# Mutating a nanobody against a bacterial HMA domain-containing protein

The target is a bacterial HMA domain-containing protein: MQKNIYNLNNLTCEACIKLSKIKLSKIPGVHKVEIDSDGKTEVYAERIVPKEEVQEALSDTDYQVK

The starting nanobody, numbered sequentially along its chain: QVQLVESGGRLVQTGGSLRLSCAASGDGFSRYFMGWFRQAPGKEREFVAAISRRGDTTYYADSVAGRFTISRDNAKNTVALQMNSLKPEDTAIYYCAAMRLGPSGDGRSYWGQGTQVTVSS

Predicted complex (target, then binder):
């Protein structure tokens, strides 16, 4: 199981966090997503998830994946 | 700011259907992702469904996929949740939510008051 860490600036609203977890969980191979109150995002997957795939999963938002 | 009012919750039997509606007032409805969340007694509020700003992308919790359909009408400032094949496990207060997904949001979810859905056996 691979842990991939990203930052999503200003991801703090309850509904926003819950929806973002759903969007990221649709990435192939992802098993769990954890998001803390600072927007630190941990993606647990069967593989390394490139930043570009995370950005694509959030492409309908205004977030820029760090 | 946006204000949200849900309607349509009632008692239905297992296997039944129900349509919830959410009316939005205030500025900028088309700039929000809209969603439905639900909360059963003693549990955390959980995600049910969401729809993108333009309505072209939808998201569903695994527990409701294939049974529930979210839609929006930006001309009327409304969001709807069509719920089919209802189960007792769907019993909850259903909340409409508005979300700005991006770094320039105010960090808040906007919620309606909730509407009670009860599914009897």
């Amino acid at each position: 199981m691979q842990k991939n860490i990203y930052n999503l600036n200003n991801l703090t609203c309850e509904a926003c966090i819950k929806l973002s977890k759903i969007k990221l969980s649709k990435i192939p191979g992802v098993h769990k997503v954890e998001i803390d109150s600072d927007g630190k995002t941990e993606v647990y997957a069967e593989r390394i998830v490139p930043k570009e795939e995370v950005q694509e999963a959030l492409s309908d938002t205004d977030y820029q994946v760090k | 700011q946006v204000q949200l009012v849900e309607s349509g919750g009632r008692l239905v039997q297992t296997g039944g259907s129900l349509r919830l509606s959410c009316a939005a007032s205030g500025d900028g409805f088309s700039r929000y992702f809209m969603g439905w969340f639900r909360q059963a007694p003693g549990k955390e509020r959980e995600f049910v469904a969401a729809i993108s700003r333009r309505g072209d992308t939808t998201y569903y919790a695994d527990s409701v996929a294939g049974r529930f359909t979210i839609s929006r009408d930006n001309a009327k400032n409304t969001v709807a949740l069509q719920m089919n094949s209802l189960k007792p496990e769907d019993t909850a207060i259903y909340y409409c939510a508005a979300m700005r997904l991006g770094p320039s949001g105010d960090g808040r979810s906007y919620w309606g008051q909730g509407t009670q859905v009860t599914v009897s056996s």

All structures here are computed, and so is every verdict on whether a mutation strengthens, weakens or preserves binding; nothing was measured.

1. The first candidate is S109F, in the nanobody's CDR3. The serine rests against target C13 and hydrogen-bonds to the backbone of E14 and A15, where a target helix begins. Computed binding goes down sharply, and the model can no longer place the nanobody with confidence. Backbone NH groups at the start of a helix lack partners within it, and a serine hydroxyl can supply one. Phenylalanine cannot, and its ring probably crowds the site too.

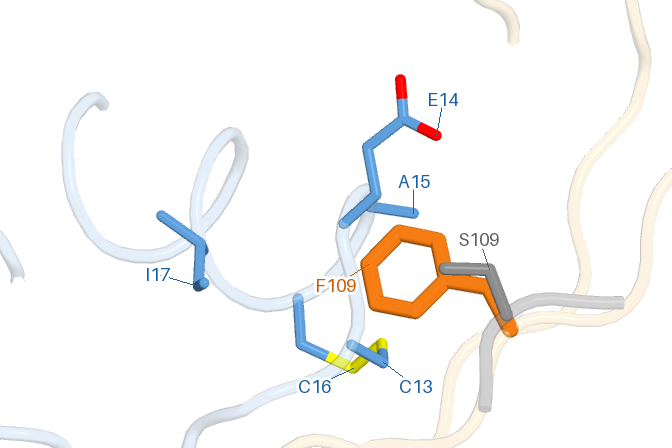
S109F laid onto the baseline's pose near target C13, E14 and A15, with the old side chain in gray, the new one in orange and target residues in blue. Here and below, any dashes link polar atoms that lie close in one sampled model; the text goes by what most predictions agree on, which may be fewer bonds.

2. G107A adds a methyl group to a CDR3 glycine that only grazes target N10, T12 and C13. It scores below the baseline, with no reliable binding geometry. Such light contacts explain little, but the loop may need a backbone shape or a close approach that only glycine allows.

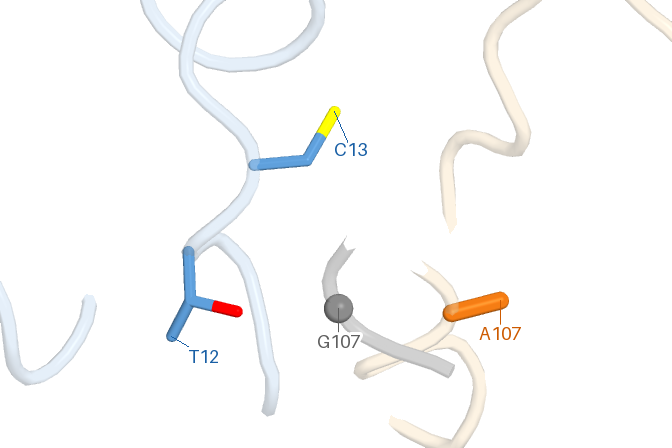
G107A laid onto the baseline's pose, beside target T12 and C13.

3. L101S replaces a CDR3 leucine that nestles among target C16, L19, T61 and Y63, while its backbone hydrogen-bonds to that of target D62. The mutation is predicted to weaken binding, and the complex becomes uncertain. A small polar serine presumably leaves this largely hydrophobic patch uncovered.

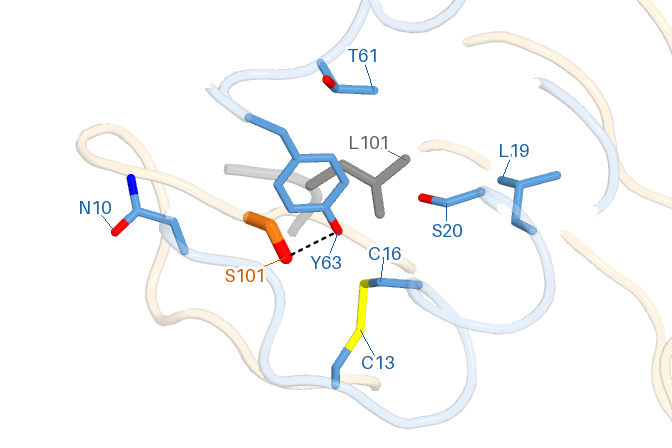
L101S among target residues including C16, L19, T61 and Y63.

4. Next door, G102S changes a glycine that brushes target N9, N10, D62 and Y63. Computed binding stays about level. The serine touches target D62 and hydrogen-bonds to it, but an exposed hydrogen bond may do little more than replace one with water. The baseline keeps its glycine.

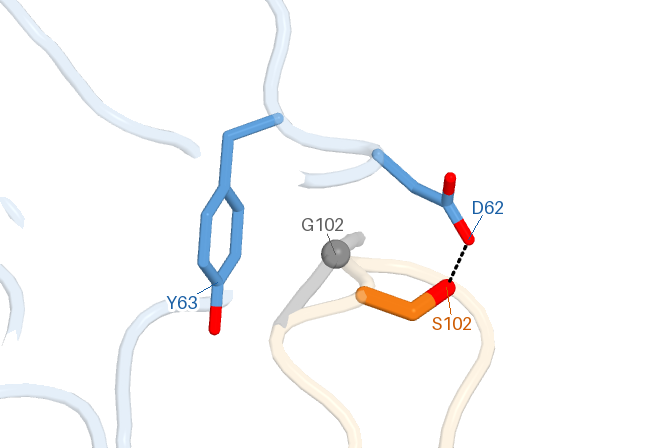
G102S beside target D62 and Y63.

5. L101A puts a small nonpolar side chain in place of the leucine that contacts target C16, L19, T61 and Y63. This candidate is less likely to bind, by the model, which finds no convincing way to dock it. Serine's polarity therefore seems not to be the whole story, since a methyl group also falls short.

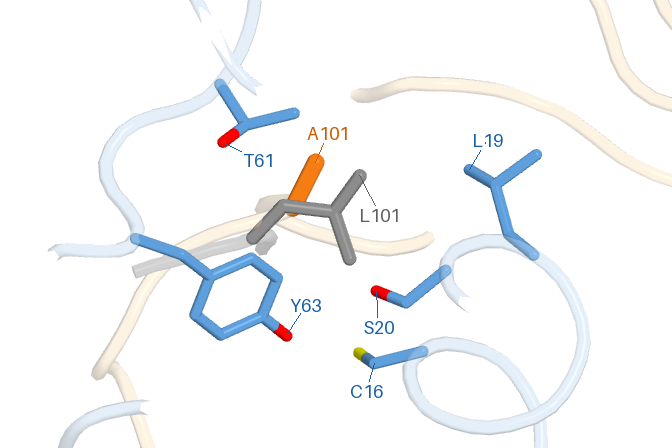
L101A with target C16, L19, S20, T61 and Y63.

6. S109V swaps the serine beside target C13 and the E14 and A15 backbone for a compact, branched side chain. It is expected to be a weaker binder, and its placement is uncertain. Valine is much smaller than phenylalanine but equally unable to hydrogen-bond through its side chain, which suggests that the hydroxyl matters.

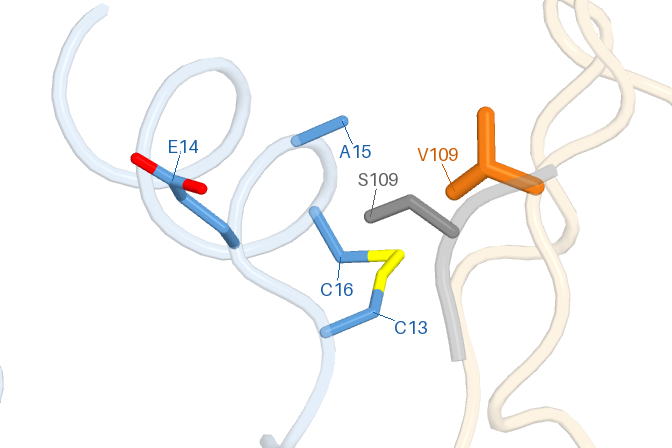
S109V beside target C13, E14, A15 and C16.

7. L101I exchanges the leucine lying against target C16, L19, T61 and Y63 for its isomer. Computed binding goes down, again without a trustworthy model of the complex. Isoleucine matches leucine in size and hydrophobicity but branches nearer the backbone. Taken with serine and alanine, this suggests that the site depends on leucine's particular reach and shape.

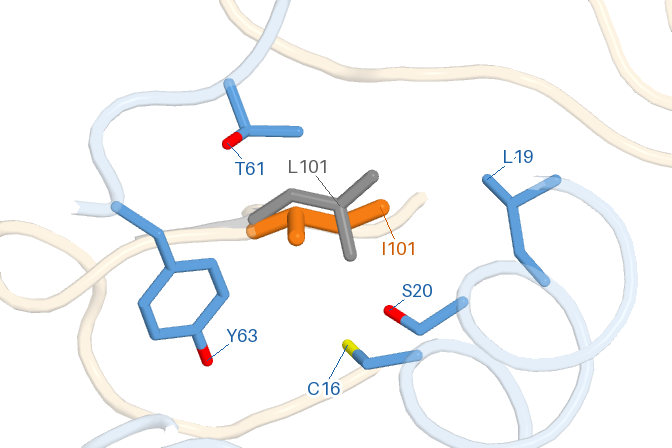
L101I with target C16, L19, S20, T61 and Y63.

8. F33W enlarges a CDR1 ring that sits against target L19, D60 and T61. The mutation is predicted to strengthen binding, and it becomes the new baseline. Tryptophan keeps L19 and D60 and trades T61 for K23, perhaps because its broader face can cover the lysine's hydrocarbon stem as well.

The rest of the interface shifts too. The backbones of nanobody G102 and S104 gain hydrogen bonds to target N10, and that of G107 to T12. Nanobody R53 loses its bond to the target's D60 backbone, while Y59 leaves target I22 and L101 leaves L19. The benefit may thus extend beyond the ring itself.

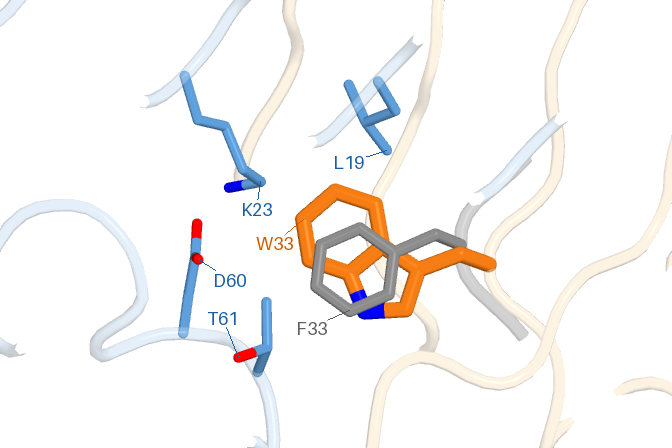
F33W with target L19, K23, D60 and T61.

9. A97S adds a hydroxyl at the base of CDR3, where the alanine makes only glancing contact with target A15. It scores below the baseline. The serine is just as marginal a contact, but nanobody G102 and S104 lose their bonds to target N10 and S109 slips off C13, while P103 gains target Y63. The effect may be indirect, through the way the loop sits.

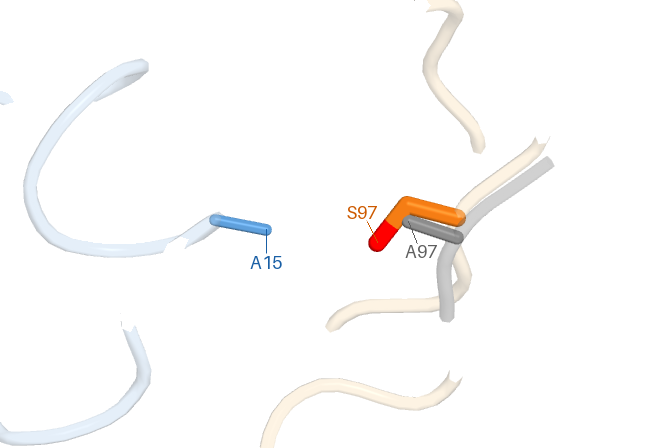
A97S near target A15.

10. R100Y replaces a CDR3 arginine lying at the fringe of target C16 and Y63. The model rates this candidate less likely to bind. Tyrosine gets no better grip on either residue. Nanobody Y59 regains target I22, but S104 and G107 lose backbone hydrogen bonds to target N10 and C13, respectively. Direct contacts do not explain the result, though the arginine may help support the loop.

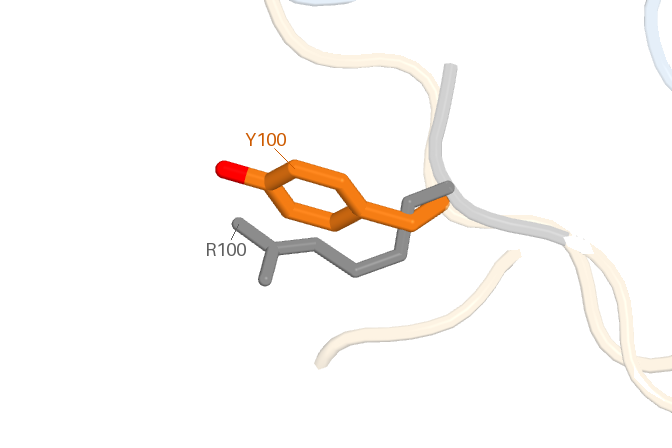
R100Y, with no target residue close enough to be drawn.

11. S109D puts a negative charge on a position whose serine, in the current baseline, simply rests against target C13. Computed binding goes up, and the mutation is carried forward alongside F33W. Aspartate contacts target C13 and A15 and restores the hydrogen bonds to the E14 and A15 backbone, although nanobody G107 loses its backbone bond to C13. A carboxylate is a classic partner for the free NH groups and partial positive charge at the start of a helix. That advantage apparently outweighs repulsion from the nearby E14 side chain.

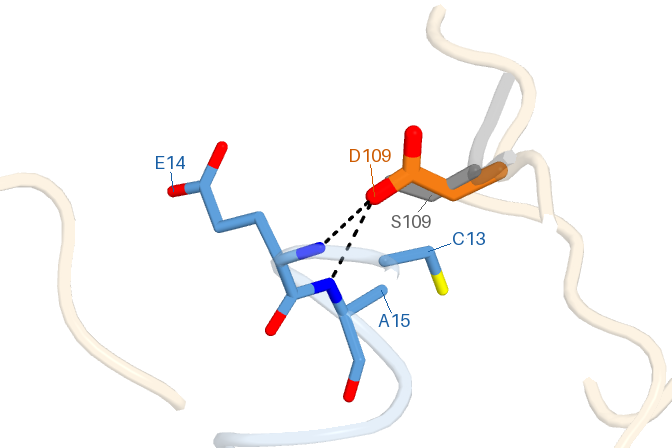
S109D beside target C13, E14 and A15.

12. P103Y replaces a CDR3 proline that leans on target D62. The candidate scores about even with the baseline and is not kept. Tyrosine leans on the same residue, and nanobody L101 regains target L19, while G102 and S104 lose their bonds to target N10. These changes may cancel, or may each matter little.

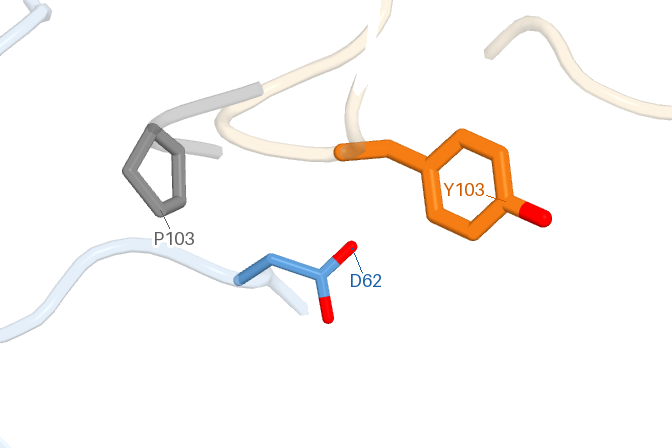
P103Y beside target D62, with the old nanobody laid onto the new pose.

13. Y59N shortens a CDR2 tyrosine that lies against target L19, K23 and K26 and hydrogen-bonds to K23 and D60. It is expected to be a much stronger binder and takes over as the baseline. Asparagine retains the L19 and K23 contacts and the bond to K23, giving up K26 and D60, while nanobody T57 now reaches target D60. These contacts alone do not account for so large a gain. Possibly a smaller polar residue lets CDR2 settle more comfortably beside the enlarged W33.

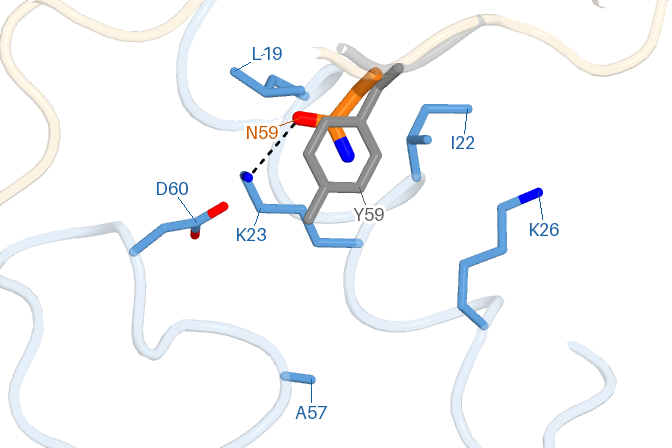
Y59N with target residues including L19, K23, K26 and D60.

14. P103Y returns, now with N59 present and the proline still against target D62. Predicted binding is essentially unchanged, so the proline stays. Tyrosine again touches target D62, and nanobody G102 and S104 again lose their bonds to target N10. Nanobody T57 also leaves target D60. That these losses cost so little suggests that none of those contacts is decisive.

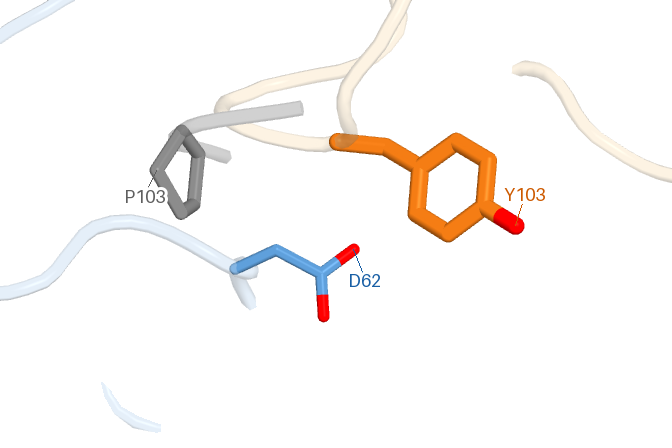
P103Y in the N59 background beside target D62, with the old nanobody laid onto the new pose.

15. P103N tries a small polar residue in place of the proline that contacts target D62. Computed binding holds steady, and the baseline is unchanged. Asparagine finds different partners, hydrogen-bonding to the backbone of target N9 and Q64 and touching Y63 and Q64. With three very different side chains faring alike, this looks like a permissive edge of the interface.

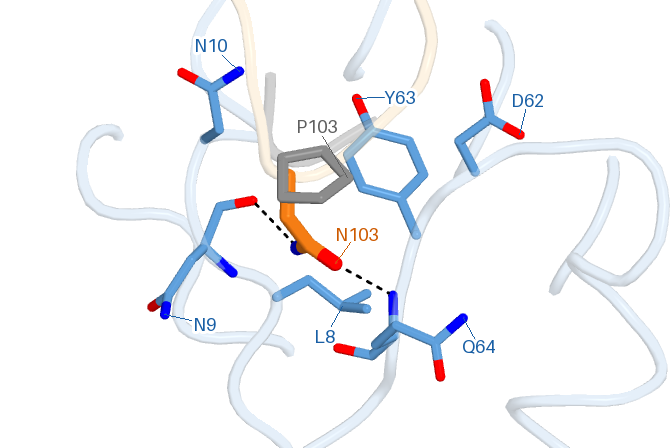
P103N with target residues including N9, D62, Y63 and Q64.

16. D109A removes the carboxylate that bonds to the backbone of target E14 and A15, from a residue that also touches C13 and A15. The mutation is predicted to weaken binding. Alanine keeps only C13. Elsewhere, nanobody P103 gains target Y63 and G105 bonds to N10, while T57 loses target D60 and S104 loses N10. Removing the like charge near E14 evidently does not make up for the lost hydrogen bonds, consistent with every nonpolar replacement tried here.

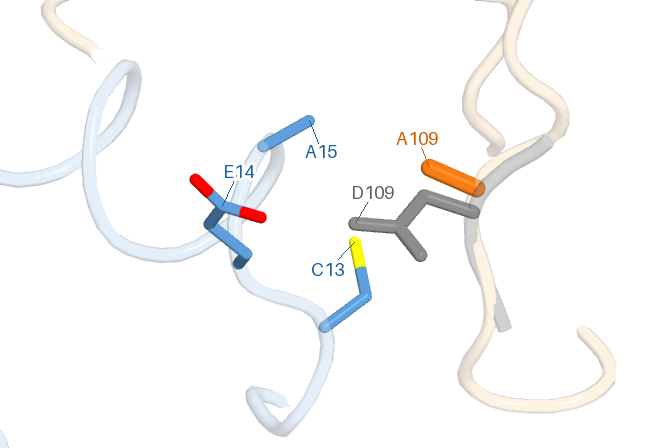
D109A beside target C13, E14 and A15.

The best design overall is F33W/Y59N/S109D, which scores far above the starting nanobody and has a confidently predicted interface.

Its sequence is: QVQLVESGGRLVQTGGSLRLSCAASGDGFSRYWMGWFRQAPGKEREFVAAISRRGDTTNYADSVAGRFTISRDNAKNTVALQMNSLKPEDTAIYYCAAMRLGPSGDGRDYWGQGTQVTVSS

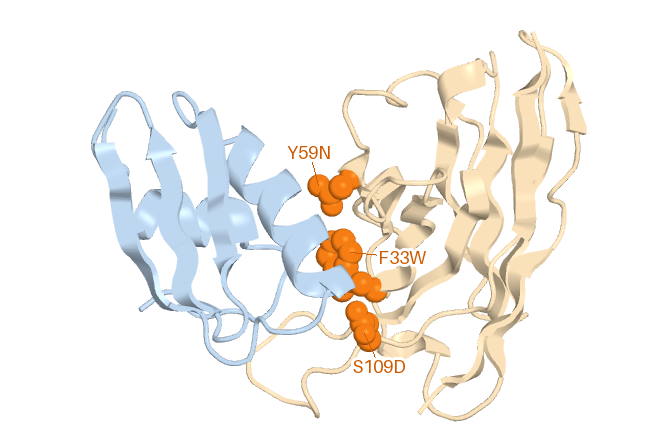
The final complex, with the target in pale blue, the nanobody in pale orange and the side chains that differ from the start as orange spheres.

What does this target want from a binder? The predictions favor hydrophobic cover for the helix face bearing target A15, C16, L19 and I22. Nanobody L101 is central, and even isoleucine does not substitute for it. The broad ring of W33 spans target L19 and K23, while a small polar asparagine at nanobody position 59 is strongly preferred to tyrosine. At position 109, the model favors a side chain that accepts hydrogen bonds from the start of the target helix, with aspartate ahead of serine.

Nanobody F37, F47, A50, M99 and W111 complete the modelled packing. Salt bridges join nanobody R45 to target E14, nanobody R53 to target D62, and the nanobody's own D62 to target K26. None of these positions was mutated, so their importance is inferred from structure alone.

The predictions argue against nonpolar side chains at nanobody position 109, against replacing L101, and against G107A, A97S and R100Y, even though those last three positions hardly contact the target. Positions 102 and 103 tolerate the changes tried, but extra hydrogen bonds there bring no predicted gain.